Q: How does a small helical protein grip a site where arginines, acidic side chains and a little nonpolar surface lie side by side? The target is a DUF2087 domain-containing protein from Cyanophyceae, and the binder is a 70-residue minibinder.

Target: MDTKQTVVDENSESWSSRILRNFLEKDNSDQILKEIPAQRKKRLVILQWLVEKFEVGVKYPESQVNATIKKYYPDYATLRRELIVNQLMQRQNGVYWRVAEG

Starting binder: SPREAEAERRVEALAARLPPLEANFVRQYHLGVRLLRESGTAAAREYKADVVRDRPDLYRKYGPLVEALQ

Folding the sequences together gives this model.
Amino acid sequence: MDTKQTVVDENSESWSSRILRNFLEKDNSDQILKEIPAQRKKRLVILQWLVEKFEVGVKYPESQVNATIKKYYPDYATLRRELIVNQLMQRQNGVYWRVAEG
Amino acid sequence: SPREAEAERRVEALAARLPPLEANFVRQYHLGVRLLRESGTAAAREYKADVVRDRPDLYRKYGPLVEALQ
């Protein structure tokens, strides 16, 4: 029985925001990903945060995608591939772009 | 499919016994194999190639084993 009876008026933080706070940490003034969540639902939250580092309507060479992600996590290739698999980015011929949502 | 679910269980059993870096590779490569088998698209081919290009050393070590577990 899943019971979410605890209501905190001063804490209106969404589940997604709690996931971000749990998996990101500050290193000086930057946010850094501590680990890639194993649970797909939590991992998708991280990927949605990560894709916001890219502009809709801009095309990026792979090296720029790598460099951008590397600011936040050392295994940029795994995260880059996760963005593609979860349809947050697309690629063709080494060029990447963010998928626009409505 | 029952056959794909069985392959998934065998690959996960392998990955669960490996250090994190190697387990990640095994899972990523398996996903590439599955994507290619299910769709046959250029995108699936590129994903699998991306995994191999990223860690050719781990592909040599685990690629044939992952293929054998299918």
């Amino acid at each position: 029985m899943d019971t979410k009876q605890t209501v905190v008026d001063e804490n209106s933080e969404s589940w997604s925001s709690r996931i971000l706070r749990n998996f990101l940490e500050k290193d000086n003034s930057d946010q850094i990903l501590k680990e890639i969540p194993a649970q797909r639902k939590k991992r998708l939250v991280i990927l949605q945060w990560l894709v916001e580092k890219f502009e809709v309507g801009v095309k990026y060479p792979e090296s720029q995608v790598n460099a951008t992600i590397k600011k936040y996590y050392p295994d940029y290739a795994t995260l880059r591939r996760e963005l593609i698999v979860n349809q947050l980015m697309q690629r063709q011929n080494g060029v990447y772009w963010r998928v626009a949502e409505g | 499919s029952p056959r794909e679910a069985e392959a998934e269980r065998r690959v996960e059993a392998l990955a669960a016994r490996l250090p994190p870096l190697e387990a990640n590779f095994v899972r990523q490569y398996h996903l590439g194999v599955r994507l290619l088998r299910e769709s046959g698209t250029a995108a699936a081919r590129e994903y699998k190639a991306d995994v191999v290009r990223d860690r050719p050393d781990l592909y040599r070590k685990y690629g044939p084993l992952v293929e054998a577990l299918q």

A: It has to negotiate a surface where a charge that attracts one residue may repel its neighbor. The starting binder meets this largely helical site with its second and third helices. All structures here are modelled, and every effect on binding comes from calculation rather than measurement.

Q: The first design has E to Q at position 46. What happens?

A: Binder E46, in helix 3, rests against target R91. The replacement is predicted to be very harmful, leaving no reliable binding arrangement. Glutamine is similar in size but neutral, so lost attraction to R91 may contribute, though charge need not be the whole explanation.

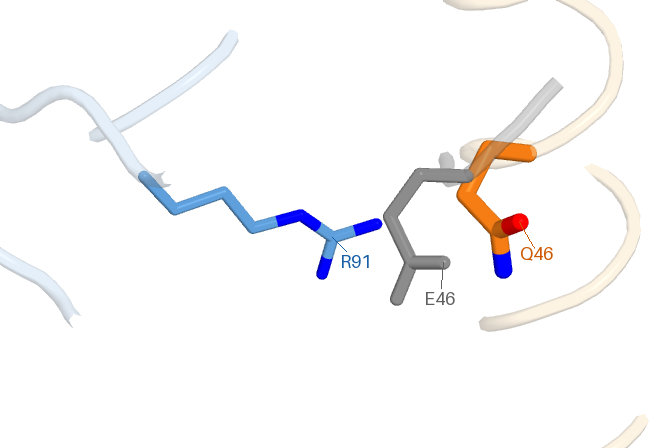
E to Q at position 46 beside target R91, with the old side chain gray, the new one orange and target residues blue. These views use one predicted model apiece and draw its polar contacts as dashes; the discussion ignores those that don't recur across predictions.

Q: What about P to G at position 64?

A: Binder P64, in helix 4, has no consistent contact with the target. This design scores above the start and becomes the running best. Glycine makes no steady contact either, but binder N24 and Q28 now pack against target T78, and Q28 hydrogen bonds to its backbone. Binder E46 and Y47 lose their packing on target R91 and V85, respectively. Removing a rigid proline may let the helices settle differently.

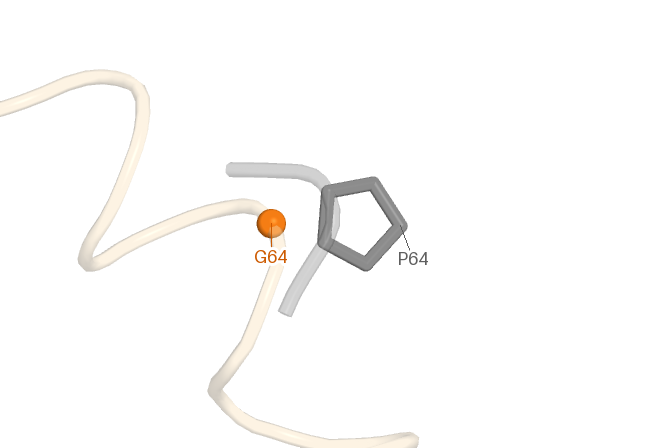
P to G at position 64, with no target residue near enough to draw.

Q: With G64 carried forward, what does L to R at position 31 do?

A: Binder L31, in helix 2, lies against target V85. The design is predicted to bind worse. The arginine forms a salt bridge with target E82 but approaches the like charge of target R43. Binder E46 and Y47 gain contacts, while Q28 loses its hydrogen bonds to target T78 and R81. Repulsion and rearrangement probably outweigh the gains.

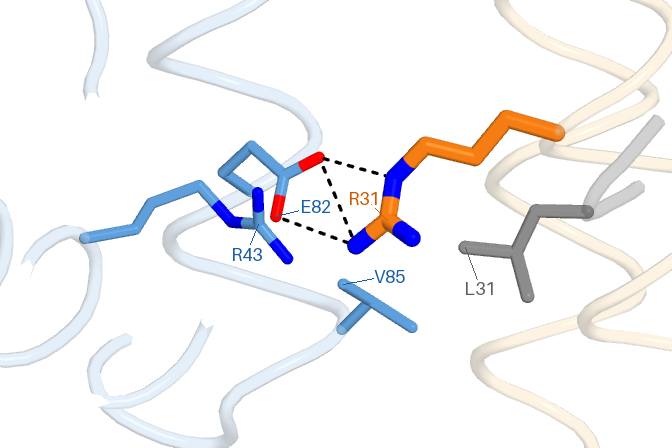
L to R at position 31, with target R43, E82 and V85.

Q: And A to Q at position 43?

A: Binder A43 sits in helix 3 without a regular target partner. The design scores far below the running best, and its placement on the target becomes uncertain. The contacts do not explain why.

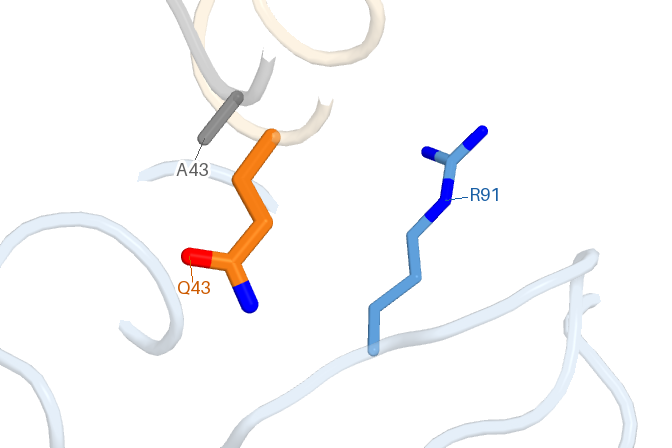
A to Q at position 43, with target R91.

Q: How does D to W at position 50 fare?

A: Binder D50, in helix 3, forms salt bridges with target R80, R81 and R91, close to the like charge of target E62. Tryptophan is predicted to be severely harmful, and no dependable complex emerges. It likely crowds the arginines while removing a charge that balances them.

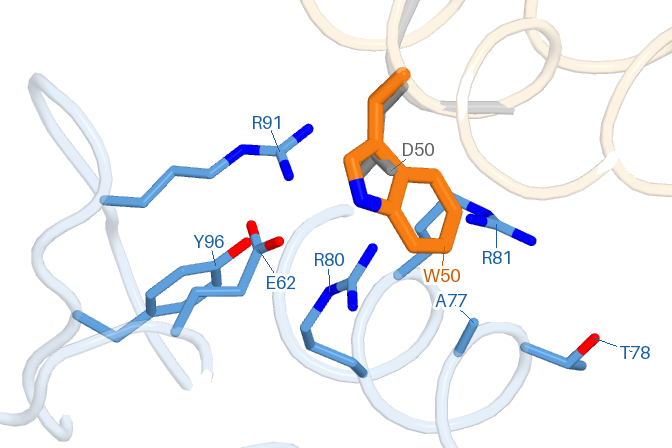
D to W at position 50, overlaid on the earlier design's pose, with target E62, A77, T78, R80, R81, R91 and Y96.

Q: What follows from Y to F at position 59?

A: Binder Y59, in helix 4, makes no lasting target contact. The design scores below the running best. Phenylalanine makes none either, so the interface offers no explanation, although the missing hydroxyl might matter within the binder.

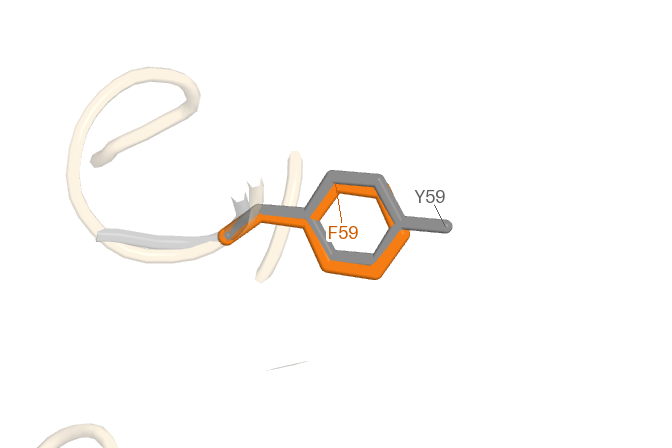
Y to F at position 59, with no target residue within drawing range.

Q: What about Y to F at position 47?

A: Binder Y47, in helix 3, leans on target R81. This design is predicted to bind far better and becomes the running best. Phenylalanine touches both R81 and target V85. Binder Q28 gains a hydrogen bond to target E82, giving up its bond to the T78 backbone and its packing on R81, and binder L31 loses its packing on V85. A ring without a hydroxyl plausibly suits the nonpolar surface of the valine and the arginine's carbon chain.

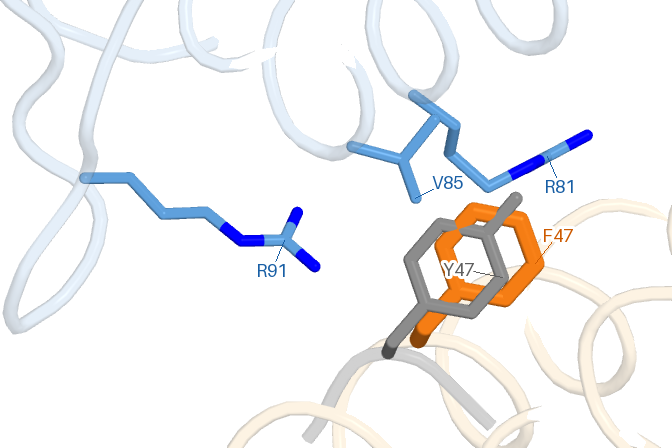
Y to F at position 47, with target R81, V85 and R91.

Q: The running best now carries G64 and F47. What does F to W at position 47 do?

A: Binder F47 sits against target R81 and V85. Tryptophan scores far below it, with no trustworthy fit to the target. Together with the tyrosine result, this suggests a snug space that favors a ring with no extra bulk or polar group.

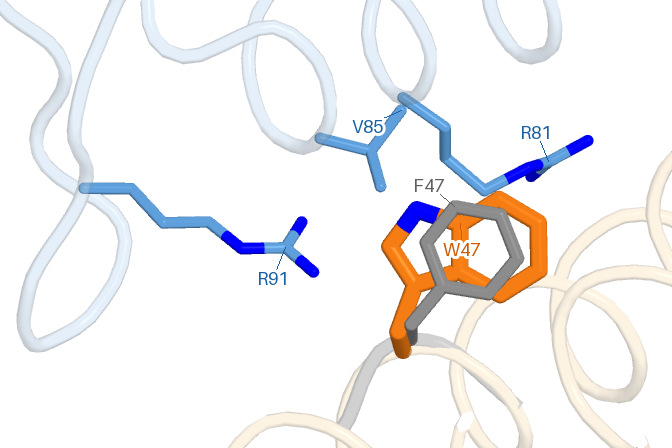
F to W at position 47, overlaid on the earlier design's pose, with target R81, V85 and R91.

Q: And V to D at position 51?

A: Binder V51, in helix 3, also packs against target R81. The replacement is predicted to be very harmful, and the binder has no well-defined placement. Although aspartate could in principle pair with arginine, this position seems to need nonpolar packing. Another acid beside binder D50 and D54 may also bring repulsion.

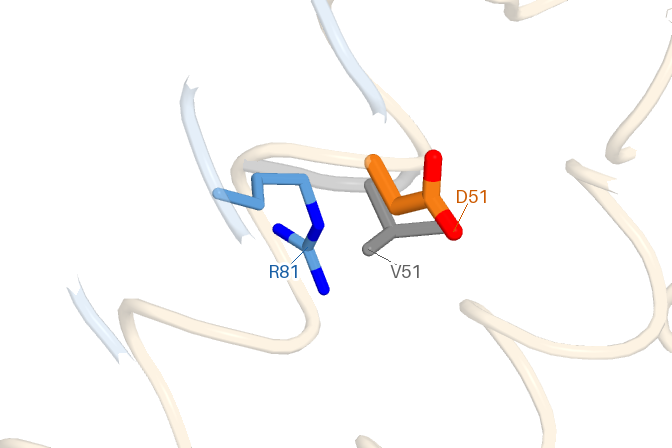
V to D at position 51, with target R81.

Q: What happens with D to Q at position 50?

A: Binder D50 still pairs with target R80, R81 and R91. The design is predicted to bind much worse and yields no reliable complex. Glutamine can hydrogen bond but is longer and uncharged, which suggests that polarity alone cannot satisfy these arginines.

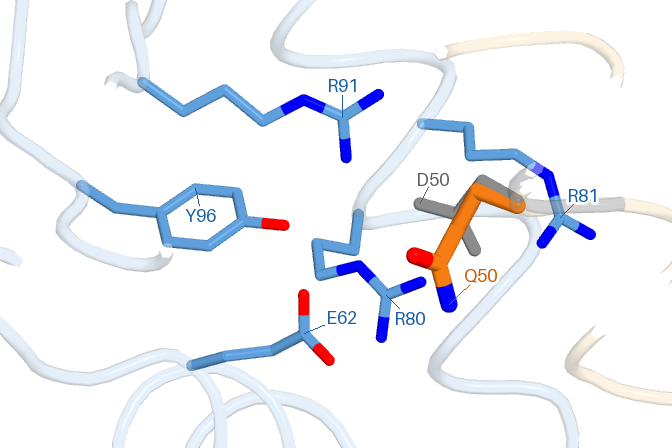
D to Q at position 50, overlaid on the earlier design's pose, with target E62, R80, R81, R91 and Y96.

Q: And D to P at position 50?

A: The aspartate has those same arginine partners. Proline scores far below it, again leaving the docking unresolved. Besides removing the charge, proline lacks a backbone amide hydrogen and may distort helix 3.

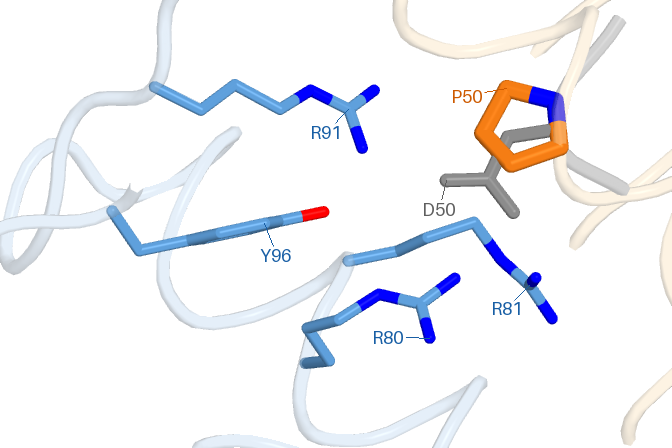
D to P at position 50, overlaid on the earlier design's pose, with target R80, R81, R91 and Y96.

Q: How does L to Q at position 31 compare?

A: In the running best, binder L31 only grazes target E82. The replacement is predicted to be strongly harmful. Glutamine brushes target E82 and V85, while binder Q28 regains its bond to the target T78 backbone and its packing on R81. These contacts hardly explain so large a drop, though both replacements here suggest a preference for nonpolar leucine.

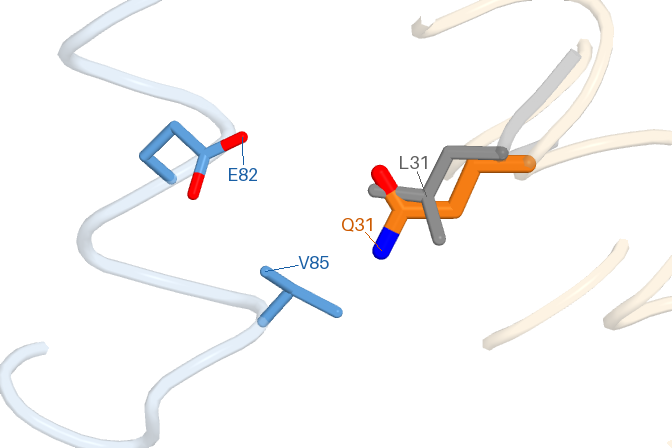
L to Q at position 31, with target E82 and V85.

Q: What does A to Q at position 43 do in the present running best?

A: Binder A43 still lacks a steady target partner. This time the replacement is predicted to be helpful, and the design becomes the running best. Q43 has no consistent contact itself, but binder R53 gains a salt bridge with target E62, near the like charges of target R80 and R81's fellow arginine R91. Binder D50 is no longer close to E62 and loses its bridges to R80 and R81. The benefit may come from this reshuffling of charges. The earlier design with this replacement differs only in having Y47, so the effect appears to depend on the residue one helical turn away.

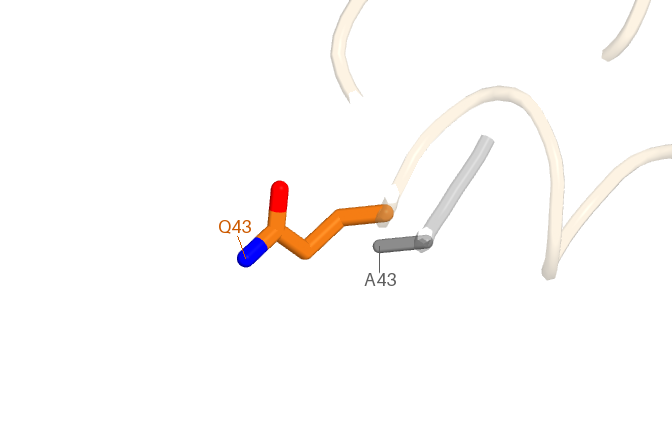
A to Q at position 43, with no target residue close enough to show.

Q: With Q43, F47 and G64 in place, what about Q to Y at position 28?

A: Binder Q28, in helix 2, touches target T78 and hydrogen bonds to target R81 and E82. The design is predicted to bind worse. Tyrosine packs against target I36, R43, T78 and E82 without making those bonds. Binder N24 loses its bond to target D75, although binder D50 recovers its bridges. Broader packing apparently cannot replace the amide's hydrogen bonds.

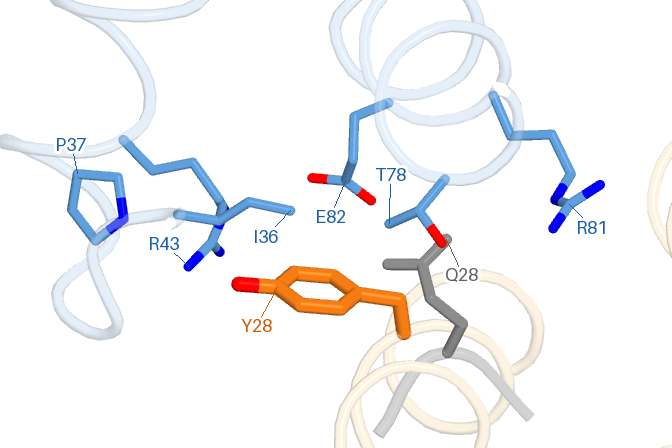
Q to Y at position 28, with target I36, P37, R43, T78, R81 and E82.

Q: And E to R at position 46?

A: Binder E46 now forms a salt bridge with target R91. The design scores below the running best. Arginine packs against R91 and hydrogen bonds to its backbone, but puts positive charges together. Those new contacts may partly offset the lost attraction, which could explain a milder drop than with glutamine, though the surrounding sequence also differs.

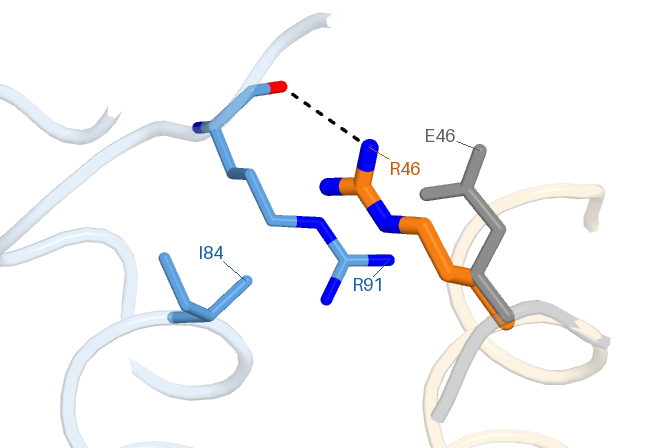
E to R at position 46, with target I84 and R91.

Q: What comes of R to K at position 53?

A: Binder R53, in helix 3, pairs with target E62 near target R80 and R91. Lysine is predicted to be harmful. It keeps the salt bridge and avoids the like charges, while binder D50 returns to its earlier partners, including repulsive E62, and binder D54 loses its packing on target A77. The cost may lie in these neighboring shifts, since lysine's own contacts do not explain it.

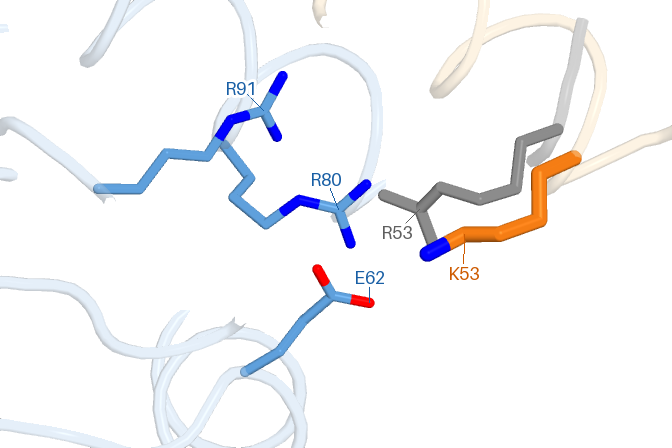
R to K at position 53, with target E62, R80 and R91.

Q: How about N to H at position 24?

A: Binder N24, in helix 2, hydrogen bonds to target D75. The design is predicted to bind far worse. Histidine instead bonds to target Y73 and rests against I36 and T78, while binder E46 and R53 lose their salt bridges. The larger ring may shift the binder at the expense of helix 3.

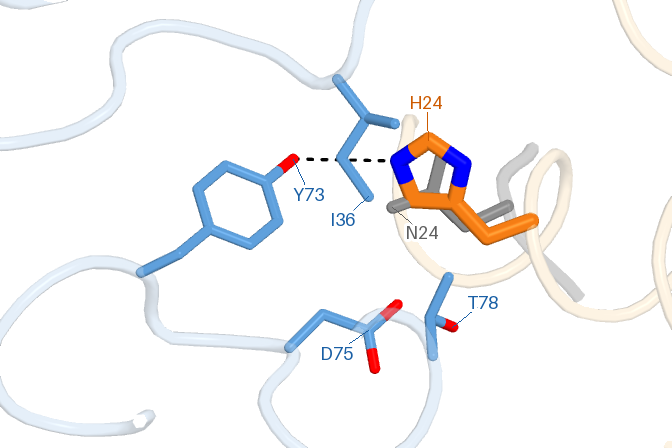
N to H at position 24, with target I36, Y73, D75 and T78.

Q: What does Q to S at position 28 do?

A: Binder Q28 reaches target T78, R81 and E82. Serine scores below it. It only skims T78 and R81, and binder R53 loses its bridge to target E62 as binder D50 regains its own to R80 and R81. Serine is probably too short, and like tyrosine it lacks glutamine's amide.

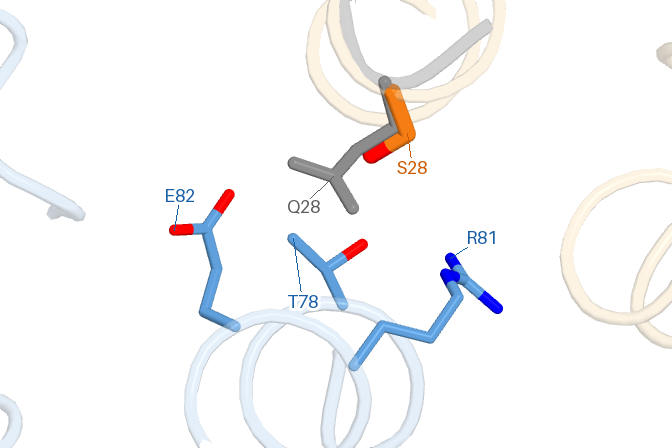
Q to S at position 28, with target T78, R81 and E82.

Q: And D to Y at position 50?

A: Binder D50 now lies against target R81 and forms a salt bridge with target R91. Tyrosine is predicted to be very harmful, leaving no convincing bound arrangement. Every replacement tried here removes a compact negative charge, which is the likeliest common cause.

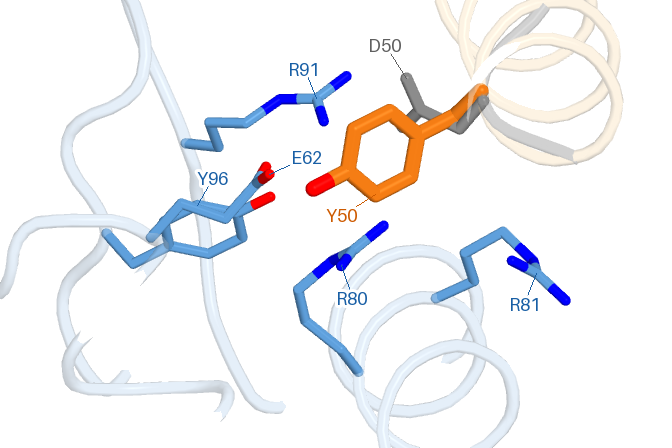
D to Y at position 50, overlaid on the earlier design's pose, with target E62, R80, R81, R91 and Y96.

Q: Which design is best overall?

A: It combines P to G at position 64, Y to F at position 47 and A to Q at position 43. It is predicted to bind far better than the start, and its interface is modelled with confidence.

Final binder: SPREAEAERRVEALAARLPPLEANFVRQYHLGVRLLRESGTAQAREFKADVVRDRPDLYRKYGGLVEALQ

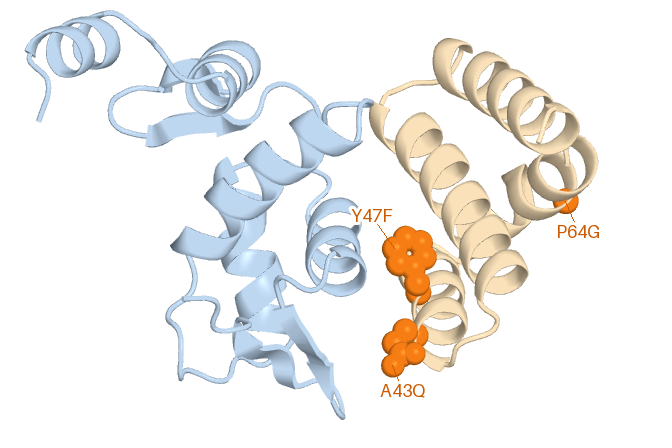
The whole final complex, with the target pale blue, the binder pale orange and side chains that differ from the start as orange spheres.

Q: What does this target want from a binder?

A: The predictions favor acids on binder helix 3 facing the target's arginines: E46 and especially D50 toward R91, and D54 toward R80 and R81. Beside them, binder R53 pairs with target E62. They also favor closely fitted nonpolar side chains, with binder F47 and V51 against target R81 and F47 reaching V85. On helix 2, they favor amides, with binder N24 bonding to target D75 and binder Q28 to target R81 and E82. Binder L21 packs against D75, but it and D54 are never replaced, so their importance is untested.

Away from steady contact, the predictions favor binder G64 and Y59, and Q43 in the presence of F47. They argue against removing the acids at 46 and 50, adding a hydroxyl or bulk at 47, putting an acid at 51 or a polar residue at 31, shortening 53 to lysine, and trading the amides at 24 and 28 for rings, even rings that touch more of the target.